A glycine lies in a strand of the target, a Cupin 2 conserved barrel domain protein from Pseudomonadota. With no side chain, it leaves its backbone open to an approaching helix, here part of a 74-residue minibinder.

Target: MPANDGKETGAGLPAGKSLFYDAARIAGLAEKVVVHQFNPNAVRHTRSLGDMAGLEDVGVHVVRVEPGRDTTEHHFHGQDEEFLFILSGRALATIGDDTFGVGPGDFMAFPKNSPAHSMHVPEDAKEDLVYLMGGTRSPIDVCTYPRLARRMYRVDGVKEYADLGDFRKV

Starting binder: MELEEIRERVRKAKNGSPYGDVLRAFREVLLGVDLSEIRRAVTDALFALRDAKGQDFTAEEMVEEAYRLLEERR

This is the structural model for those sequences.
Amino acid sequence: MPANDGKETGAGLPAGKSLFYDAARIAGLAEKVVVHQFNPNAVRHTRSLGDMAGLEDVGVHVVRVEPGRDTTEHHFHGQDEEFLFILSGRALATIGDDTFGVGPGDFMAFPKNSPAHSMHVPEDAKEDLVYLMGGTRSPIDVCTYPRLARRMYRVDGVKEYADLGDFRKV
Amino acid sequence: MELEEIRERVRKAKNGSPYGDVLRAFREVLLGVDLSEIRRAVTDALFALRDAKGQDFTAEEMVEEAYRLLEERR
């Protein structure tokens, strides 16, 4: 029986999945608008290539962010690692407290417990920021938002959060 | 004058963020200038220098260029 739901049988790919997607097909995908739950100015227009191809342990996305928007809320991950590669447009990137300009061909990667990171597209930018991003999908991940003093826990797909002040040390 | 005071604040800054240090220095010295205009000028300066020099520019060069842009736009 052919593989479905990402299962590989040697008879072929899961139904509706491919190992190759050319640029025209990618450009034609509908974007999903994703607004960050903790930052209403963080609005992503996302094409989820990894999901389309059946990747389970790695997320891969082409993301578009409009002038004046943030790419996320300033954060870092305890378990997941992330990377991104700028395809077009420009942004201000902040890693820790260091802000610098990024543009096409630039690469950033964030190991576990990296300094917090985010990007902002200048309000007067003349084009959208477009980047390829990817990261691991650990069964458990703790995402810390230092500017909000908040942690979000993702356990088997369930996301819950608390403010740092509500924790007690053992 | 204002430019030299901005330069001095940037020279004394001990943070690891030239963009942030420059932005703060402009905001603290140019009290009558709208923050969005300052932010736009400093950001434009950053990208202009990056285009010309890649990563080989200083916070003080960013001050010079941002100040020039603000003077042109007033």
């Amino acid at each position: 029986m052919p593989a479905n739901d990402g299962k590989e049988t040697g008879a072929g790919l899961p139904a509706g999945k491919s190992l190759f997607y050319d640029a025209a097909r990618i450009a034609g995908l509908a974007e999903k608008v994703v607004v960050h739950q903790f930052n209403p100015n963080a609005v992503r227009h996302t094409r989820s290539l990894g999901d389309m191809a059946g990747l389970e342990d790695v997320g891969v996305h082409v993301v578009r962010v409009e002038p004046g928007r943030d790419t996320t809320e300033h954060h870092f991950h305890g378990q997941d690692e992330e990377f991104l590669f700028i395809l077009s447009g420009r942004a201000l990137a902040t890693i820790g407290d260091d802000t610098f300009g990024v543009g096409p061909g630039d690469f950033m990667a964030f190991p576990k417990n990296s300094p917090a990171h985010s990007m902002h597209v200048p309000e007067d930018a003349k084009e959208d920021l477009v980047y390829l991003m990817g990261g691991t999908r650990s069964p458990i991940d703790v995402c810390t938002y230092p500017r909000l003093a908040r942690r979000m826990y993702r356990v088997d797909g369930v996301k819950e959060y608390a403010d740092l002040g509500d924790f007690r040390k053992v | 004058m204002e430019l030299e005071e901005i330069r001095e604040r940037v020279r004394k800054a001990k943070n690891g963020s030239p963009y942030g240090d420059v932005l703060r220095a402009f905001r603290e010295v140019l009290l009558g200038v709208d923050l969005s205009e300052i932010r736009r000028a400093v950001t434009d300066a950053l990208f202009a220098l990056r285009d010309a020099k890649g990563q080989d520019f200083t916070a003080e060069e960013m001050v010079e260029e941002a100040y020039r842009l603000l003077e042109e736009r007033r």

That glycine is Gly101. Around it the target offers hydrophobic Leu92 and Phe100, polar Thr99, basic Arg90 and several aspartates. The binder faces this site with helix 3, helix 2 and a loop. All structures and binding effects here come from predicting and assessing complexes by computer, not from measurement. Each mutant is made from and compared with the baseline, the best design so far.

What happens when helix 3 takes F47Y/R50L/D51S?

Result: The modelled interaction gets much weaker. In the baseline, binder Phe47 rests on target Arg90, Ala91 and Gly101. Binder Arg50 hydrogen-bonds to the Gly101 backbone and pairs with target Asp106, while binder Asp51 pairs with Arg90. The mutant cannot be placed reliably. Losing the charges behind those salt bridges may contribute, but no substitution is tested alone.

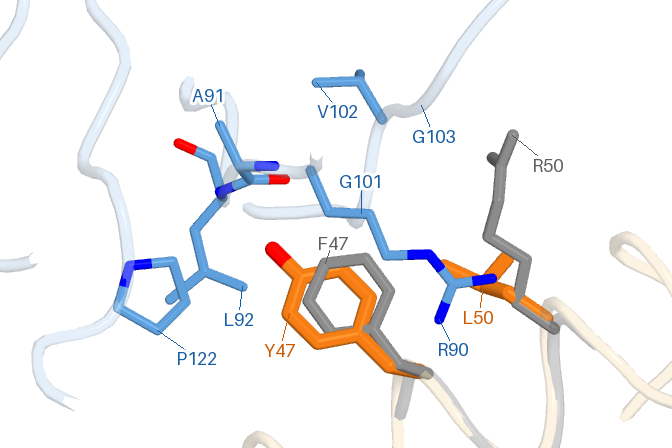
F47Y and R50L laid onto the baseline pose near target Arg90, Ala91 and Gly101, with old side chains gray, new ones orange and target residues blue. Each close-up shows one of several predicted models, with close polar atoms joined by dashes; the discussion ignores those that don't recur across predictions.

How does the binder respond to L46Q?

Result: A far weaker modelled interaction follows. Binder Leu46, on helix 3, lies against target Leu92 and Phe100, and with glutamine no dependable pose emerges. A polar amide probably suits this greasy patch poorly, since it must shed water with little in return.

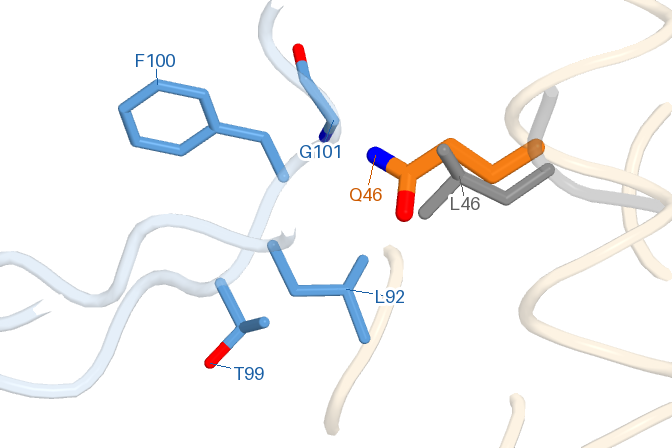
L46Q beside target Leu92, Thr99, Phe100 and Gly101.

What about T43L, one turn back along that helix?

Result: The modelled interaction weakens sharply. Binder Thr43 fits against target Leu92 and Pro122, whereas the mutant's position on the target is uncertain. Leucine matches those nonpolar neighbours chemically, so its greater size or different shape is the likelier problem.

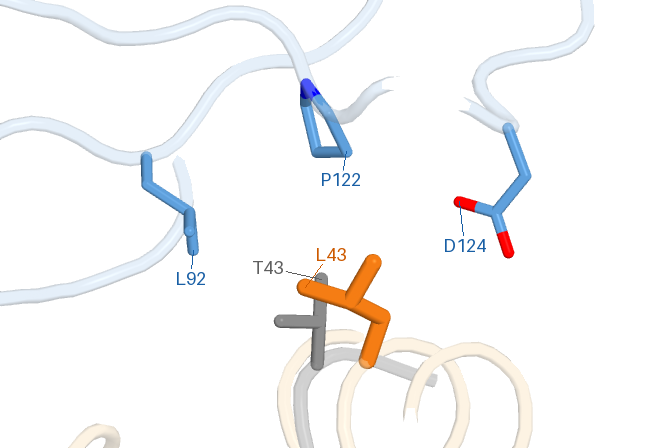
T43L with target Leu92, Pro122 and Asp124.

What does G20N do in helix 2?

Result: The modelled interaction gets stronger, and G20N joins the baseline. Binder Gly20 has no steady contact, but asparagine hydrogen-bonds to target Thr99 and the backbone of target Asp97. Its amide can both donate and accept, which likely suits this polar stretch. The gain apparently outweighs losses elsewhere: binder Ser17 gives up its bond to the Asp97 backbone, and binder Leu46 leaves target Phe100.

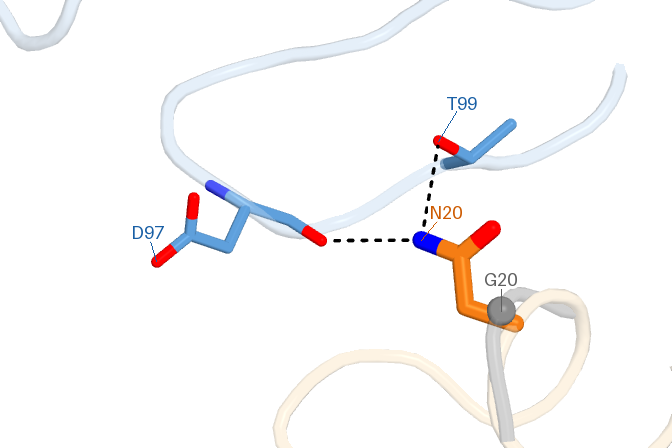
G20N next to target Asp97 and Thr99.

Does it matter if R50K exchanges one positive side chain for another?

Result: It strengthens the modelled interaction, and R50K is carried forward. Like the arginine, binder Lys50 hydrogen-bonds to the backbone of target Gly101, touches target Val102 and forms a salt bridge with target Asp106. It also packs against Gly101, which arginine no longer does in the G20N baseline. The slimmer lysine may settle more closely along the strand while supplying the same charge.

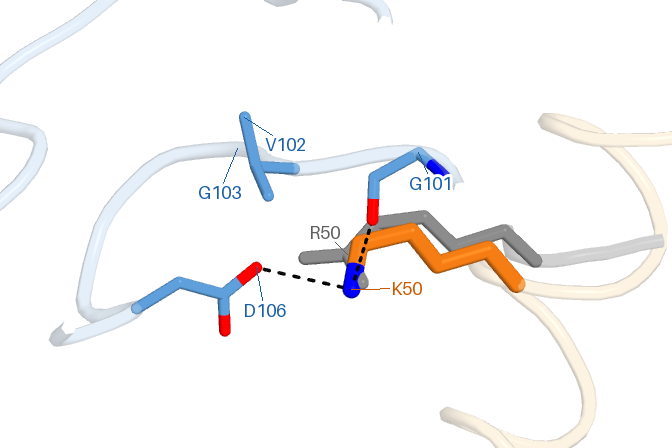
R50K among target Gly101, Val102, Gly103 and Asp106.

What follows from S17G, in the loop before helix 2?

Result: The modelled interaction becomes much weaker. Binder Ser17 leans on target Asp98 and hydrogen-bonds to the backbone of target Thr99. Glycine replaces these contacts with a backbone-to-backbone bond to target Asp97. That seems a poor exchange, and glycine's flexibility may also make the loop costlier to hold in place.

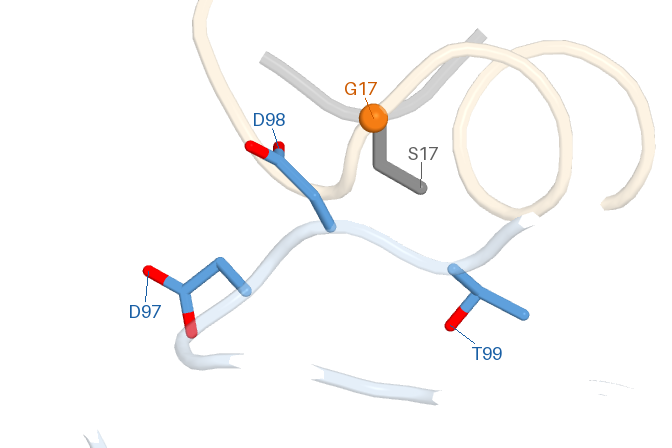
S17G alongside target Asp97, Asp98 and Thr99.

How does E2L/R40S/A48R fare?

Result: This mutant has a stronger modelled interaction, and all three substitutions enter the baseline. On helix 3, binder Arg40 packs against target Asp124 and forms a salt bridge with it, while serine offers that carboxylate a hydrogen bond. Binder positions 2, in helix 1, and 48, in helix 3, have no steady target contact before or after. A short serine may be easier to immobilize than arginine, but the credit cannot be assigned to any one change.

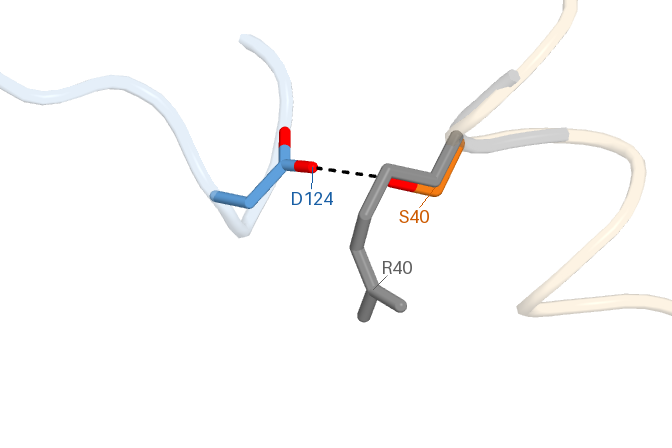
R40S opposite target Asp124.

What if the loop and both contacting helices change together, in S17N/N20D/L46Y?

Result: The modelled interaction is far weaker. The baseline sets binder Ser17 and Asn20 against target Asp97 to Thr99, and binder Leu46 now against target Gly101. The mutant has no trustworthy pose. Aspartate at binder position 20 removes a hydrogen-bond donor and brings negative charge to an acidic stretch, and tyrosine may crowd the strand, though the effects cannot be separated.

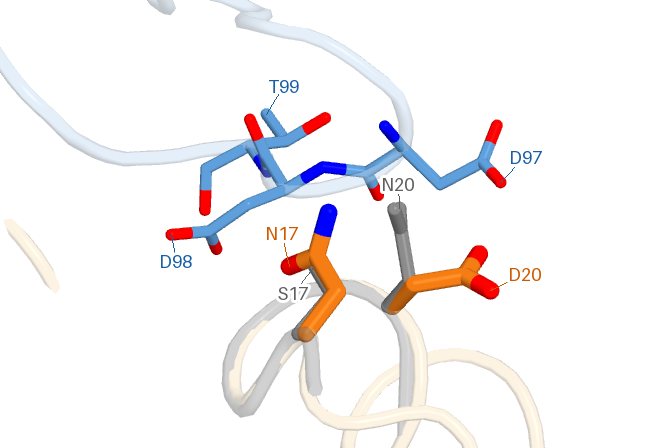
S17N and N20D superimposed on the baseline pose, with target Asp97, Asp98 and Thr99.

What comes of trading a ring for a branched chain with Y19I?

Result: The modelled interaction loses a great deal of strength. Binder Ile19, on helix 2, still touches target Leu92 and Thr99, as tyrosine does. The losses are elsewhere: binder Asn20 no longer bonds to target Asp97 and Thr99, and binder Leu46 parts from target Gly101. The ring may help seat the binder so that other side chains reach their partners.

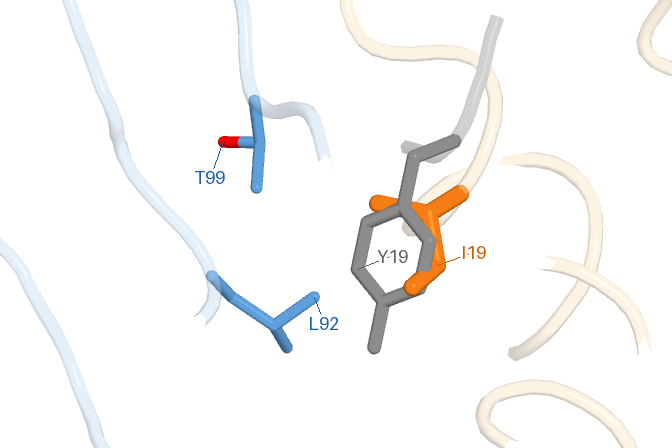
Y19I with target Leu92 and Thr99.

Where does G16R/S17K/F47Y lead?

Result: It leaves the modelled interaction much weaker. In the baseline loop, binder Gly16 only grazes target Asp98, while binder Ser17 rests on that aspartate and bonds to the backbone of target Thr99. Binder Phe47 covers target Arg90, Ala91 and Gly101. How the mutant would dock is unclear. Positive charges might seem a match for the nearby aspartates, but two long side chains may not fit, and tyrosine's added hydroxyl may lack room or a partner. Both mutants carrying F47Y fare badly, yet neither isolates it.

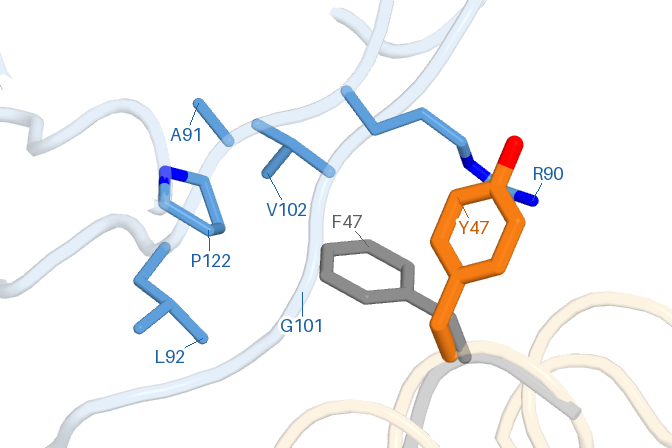
F47Y overlaid on the baseline pose, near target Arg90, Ala91, Leu92 and Gly101.

Does S36A, early in helix 3, make a difference?

Result: The modelled interaction is about the same, so the baseline stands. Neither serine nor alanine at binder position 36 keeps contact with the target, and the hydroxyl appears dispensable.

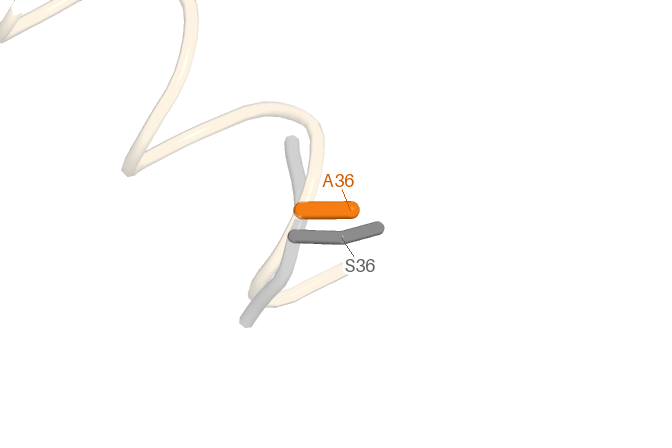
S36A, with no target residue near enough to be drawn.

What is the effect of K12A in helix 1?

Result: The modelled interaction hardly changes, and the substitution is not kept. Binder Lys12 has no lasting partner on the target, nor does the alanine that replaces it. This particular positive charge seems to add little, despite the aspartates at the site.

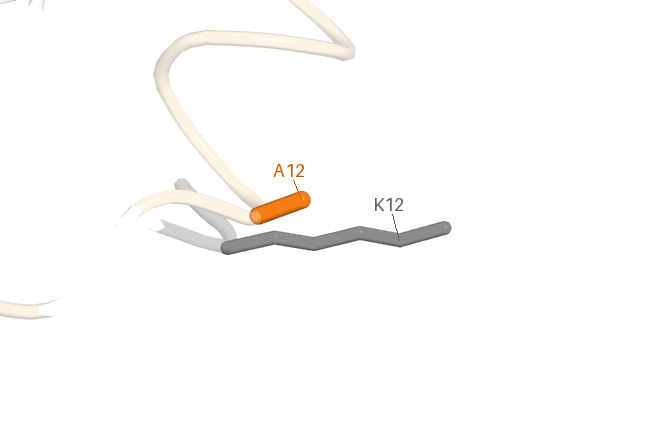
K12A on the binder, with no target residue close by.

And if L35E puts a charge in place of a hydrophobic side chain?

Result: The strength of the modelled interaction holds roughly level, and the baseline keeps its leucine. Binder position 35, on helix 3, makes no consistent target contact with either residue, which probably explains why so large a chemical change is tolerated.

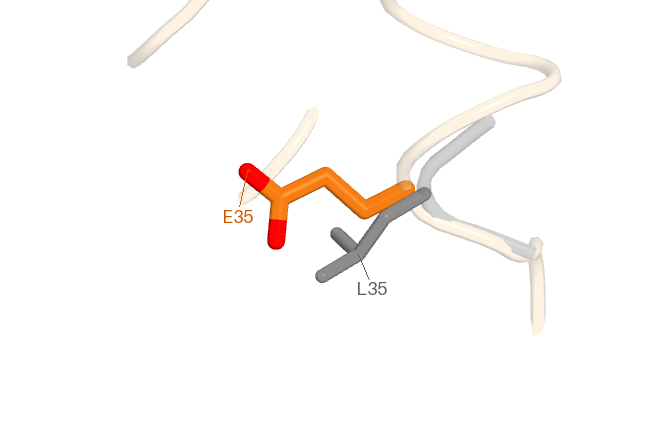
L35E, with the target's residues too distant to appear.

How does Y19T compare with the baseline?

Result: The modelled interaction gets far weaker. Binder Tyr19 spans target Leu92 and Thr99, whereas threonine touches only Thr99 and hydrogen-bonds to its backbone. Binder Ser17 gains a bond to the backbone of target Asp97, but binder Leu46 loses target Gly101, as it does with Y19I. The extra hydrogen bonds apparently cannot make up for the ring. Both replacements are smaller and branch close to the backbone, suggesting that the reach and flat shape of tyrosine matter more than polarity alone.

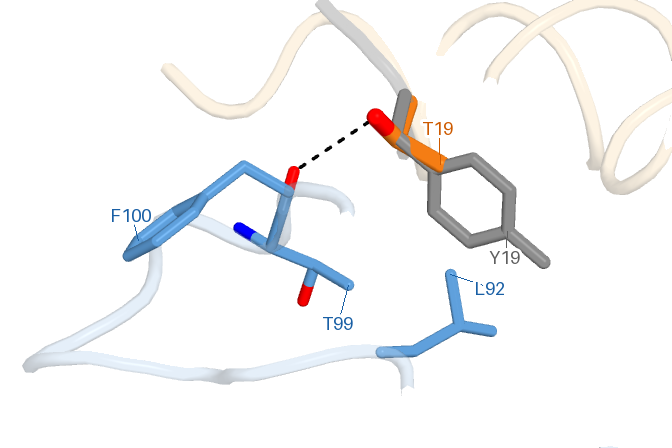
Y19T facing target Leu92, Thr99 and Phe100.

What does D34E bring to the loop before helix 3?

Result: There is no appreciable change in the modelled interaction, so the baseline keeps Asp34. Glutamate has the same charge and one more carbon, and neither residue engages the target steadily.

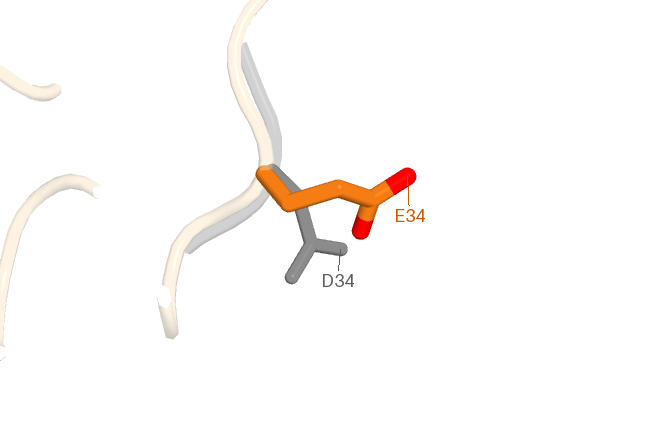
D34E in the binder, with no target residue within drawing range.

What happens with L46E/F47T/K50M, all on helix 3?

Result: A large drop in the strength of the modelled interaction follows. Binder Leu46, Phe47 and Lys50 all meet target Gly101 in the baseline, with Phe47 extending to target Arg90 and Ala91, and Lys50 to target Val102 and Asp106. The prediction finds no convincing placement for the mutant. It puts a charge at a nonpolar contact, removes the aromatic ring and gives up the amine needed for the salt bridge. Any of these could contribute.

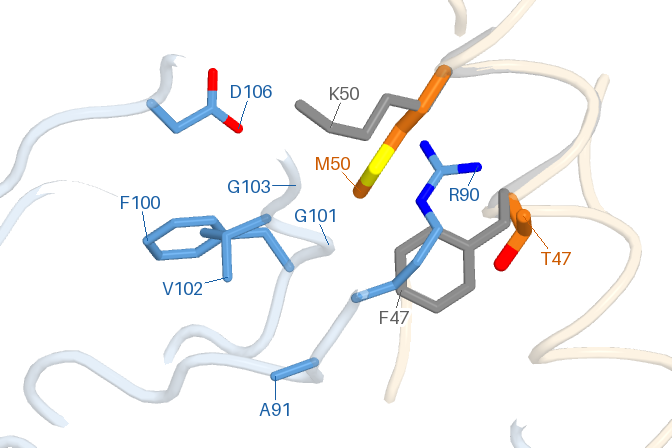
K50M and F47T placed on the baseline pose, among target Arg90, Ala91, Gly101, Val102 and Asp106.

How does the binder take S17T/P18N/F47E?

Result: The modelled interaction weakens greatly. In the baseline, binder Ser17 contacts target Asp98 and Thr99, binder Pro18 just brushes Asp98 from the start of helix 2, and binder Phe47 lies across target Arg90, Ala91 and Gly101. The mutant's pose is too uncertain to read contacts from. Glutamate could in principle pair with Arg90, but it lacks the ring's broad surface, and the other two substitutions may reshape the turn into helix 2. Their shares in the loss are unknown.

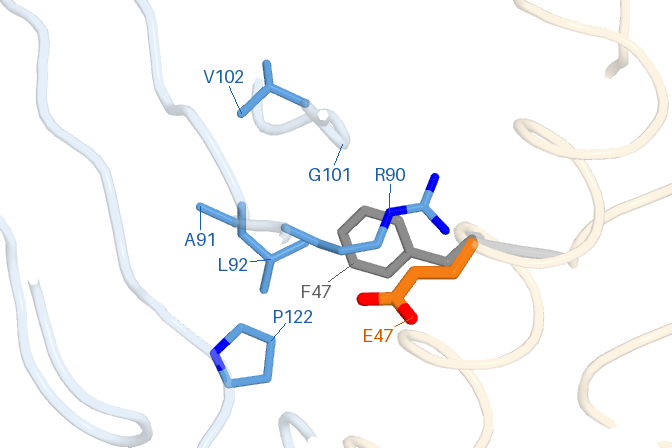
F47E mapped onto the baseline pose, beside target Arg90, Ala91, Leu92 and Gly101.

The best design overall carries E2L/G20N/R40S/A48R/R50K. Its modelled interaction is far stronger than that of the starting binder, and its interface is predicted with confidence.

Final binder: MLLEEIRERVRKAKNGSPYNDVLRAFREVLLGVDLSEIRSAVTDALFRLKDAKGQDFTAEEMVEEAYRLLEERR

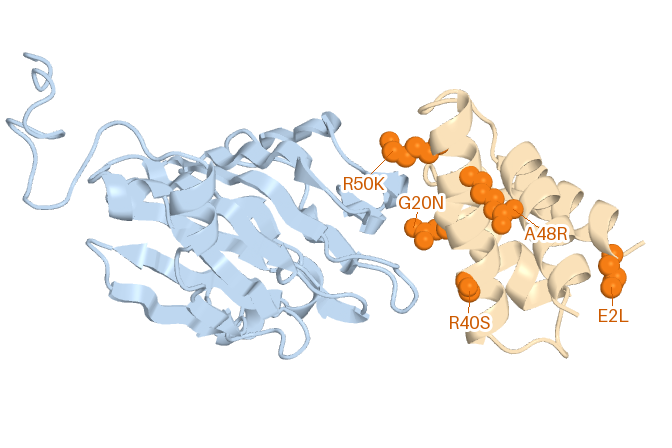
The whole final complex, with the target pale blue, the binder pale orange and the side chains that differ from the start shown as orange spheres.

So what does this target want from a binder? Along helix 3, the predictions favor close packing around target Gly101 and Leu92: a compact Thr43 against target Leu92 and Pro122, a nonpolar Leu46 on Gly101, and an aromatic Phe47 across target Arg90, Ala91 and Gly101. Polar partners flank that patch. Binder Lys50, preferred to arginine, reaches the Gly101 backbone and target Asp106. Binder Asp51 pairs with Arg90 and binder Ser40 bonds to target Asp124, though neither position is tested alone. Facing target Asp97 to Thr99, the predictions favor a small hydroxyl-bearing Ser17, the broad ring of Tyr19 and the amide of Asn20 on the binder.

They disfavor glycine at binder position 17, smaller branched side chains at 19, leucine at 43 and glutamine at 46, as well as every combination tried that replaces Phe47 or Leu46. The substitutions at binder positions 12, 34, 35 and 36, away from the interface, make little predicted difference.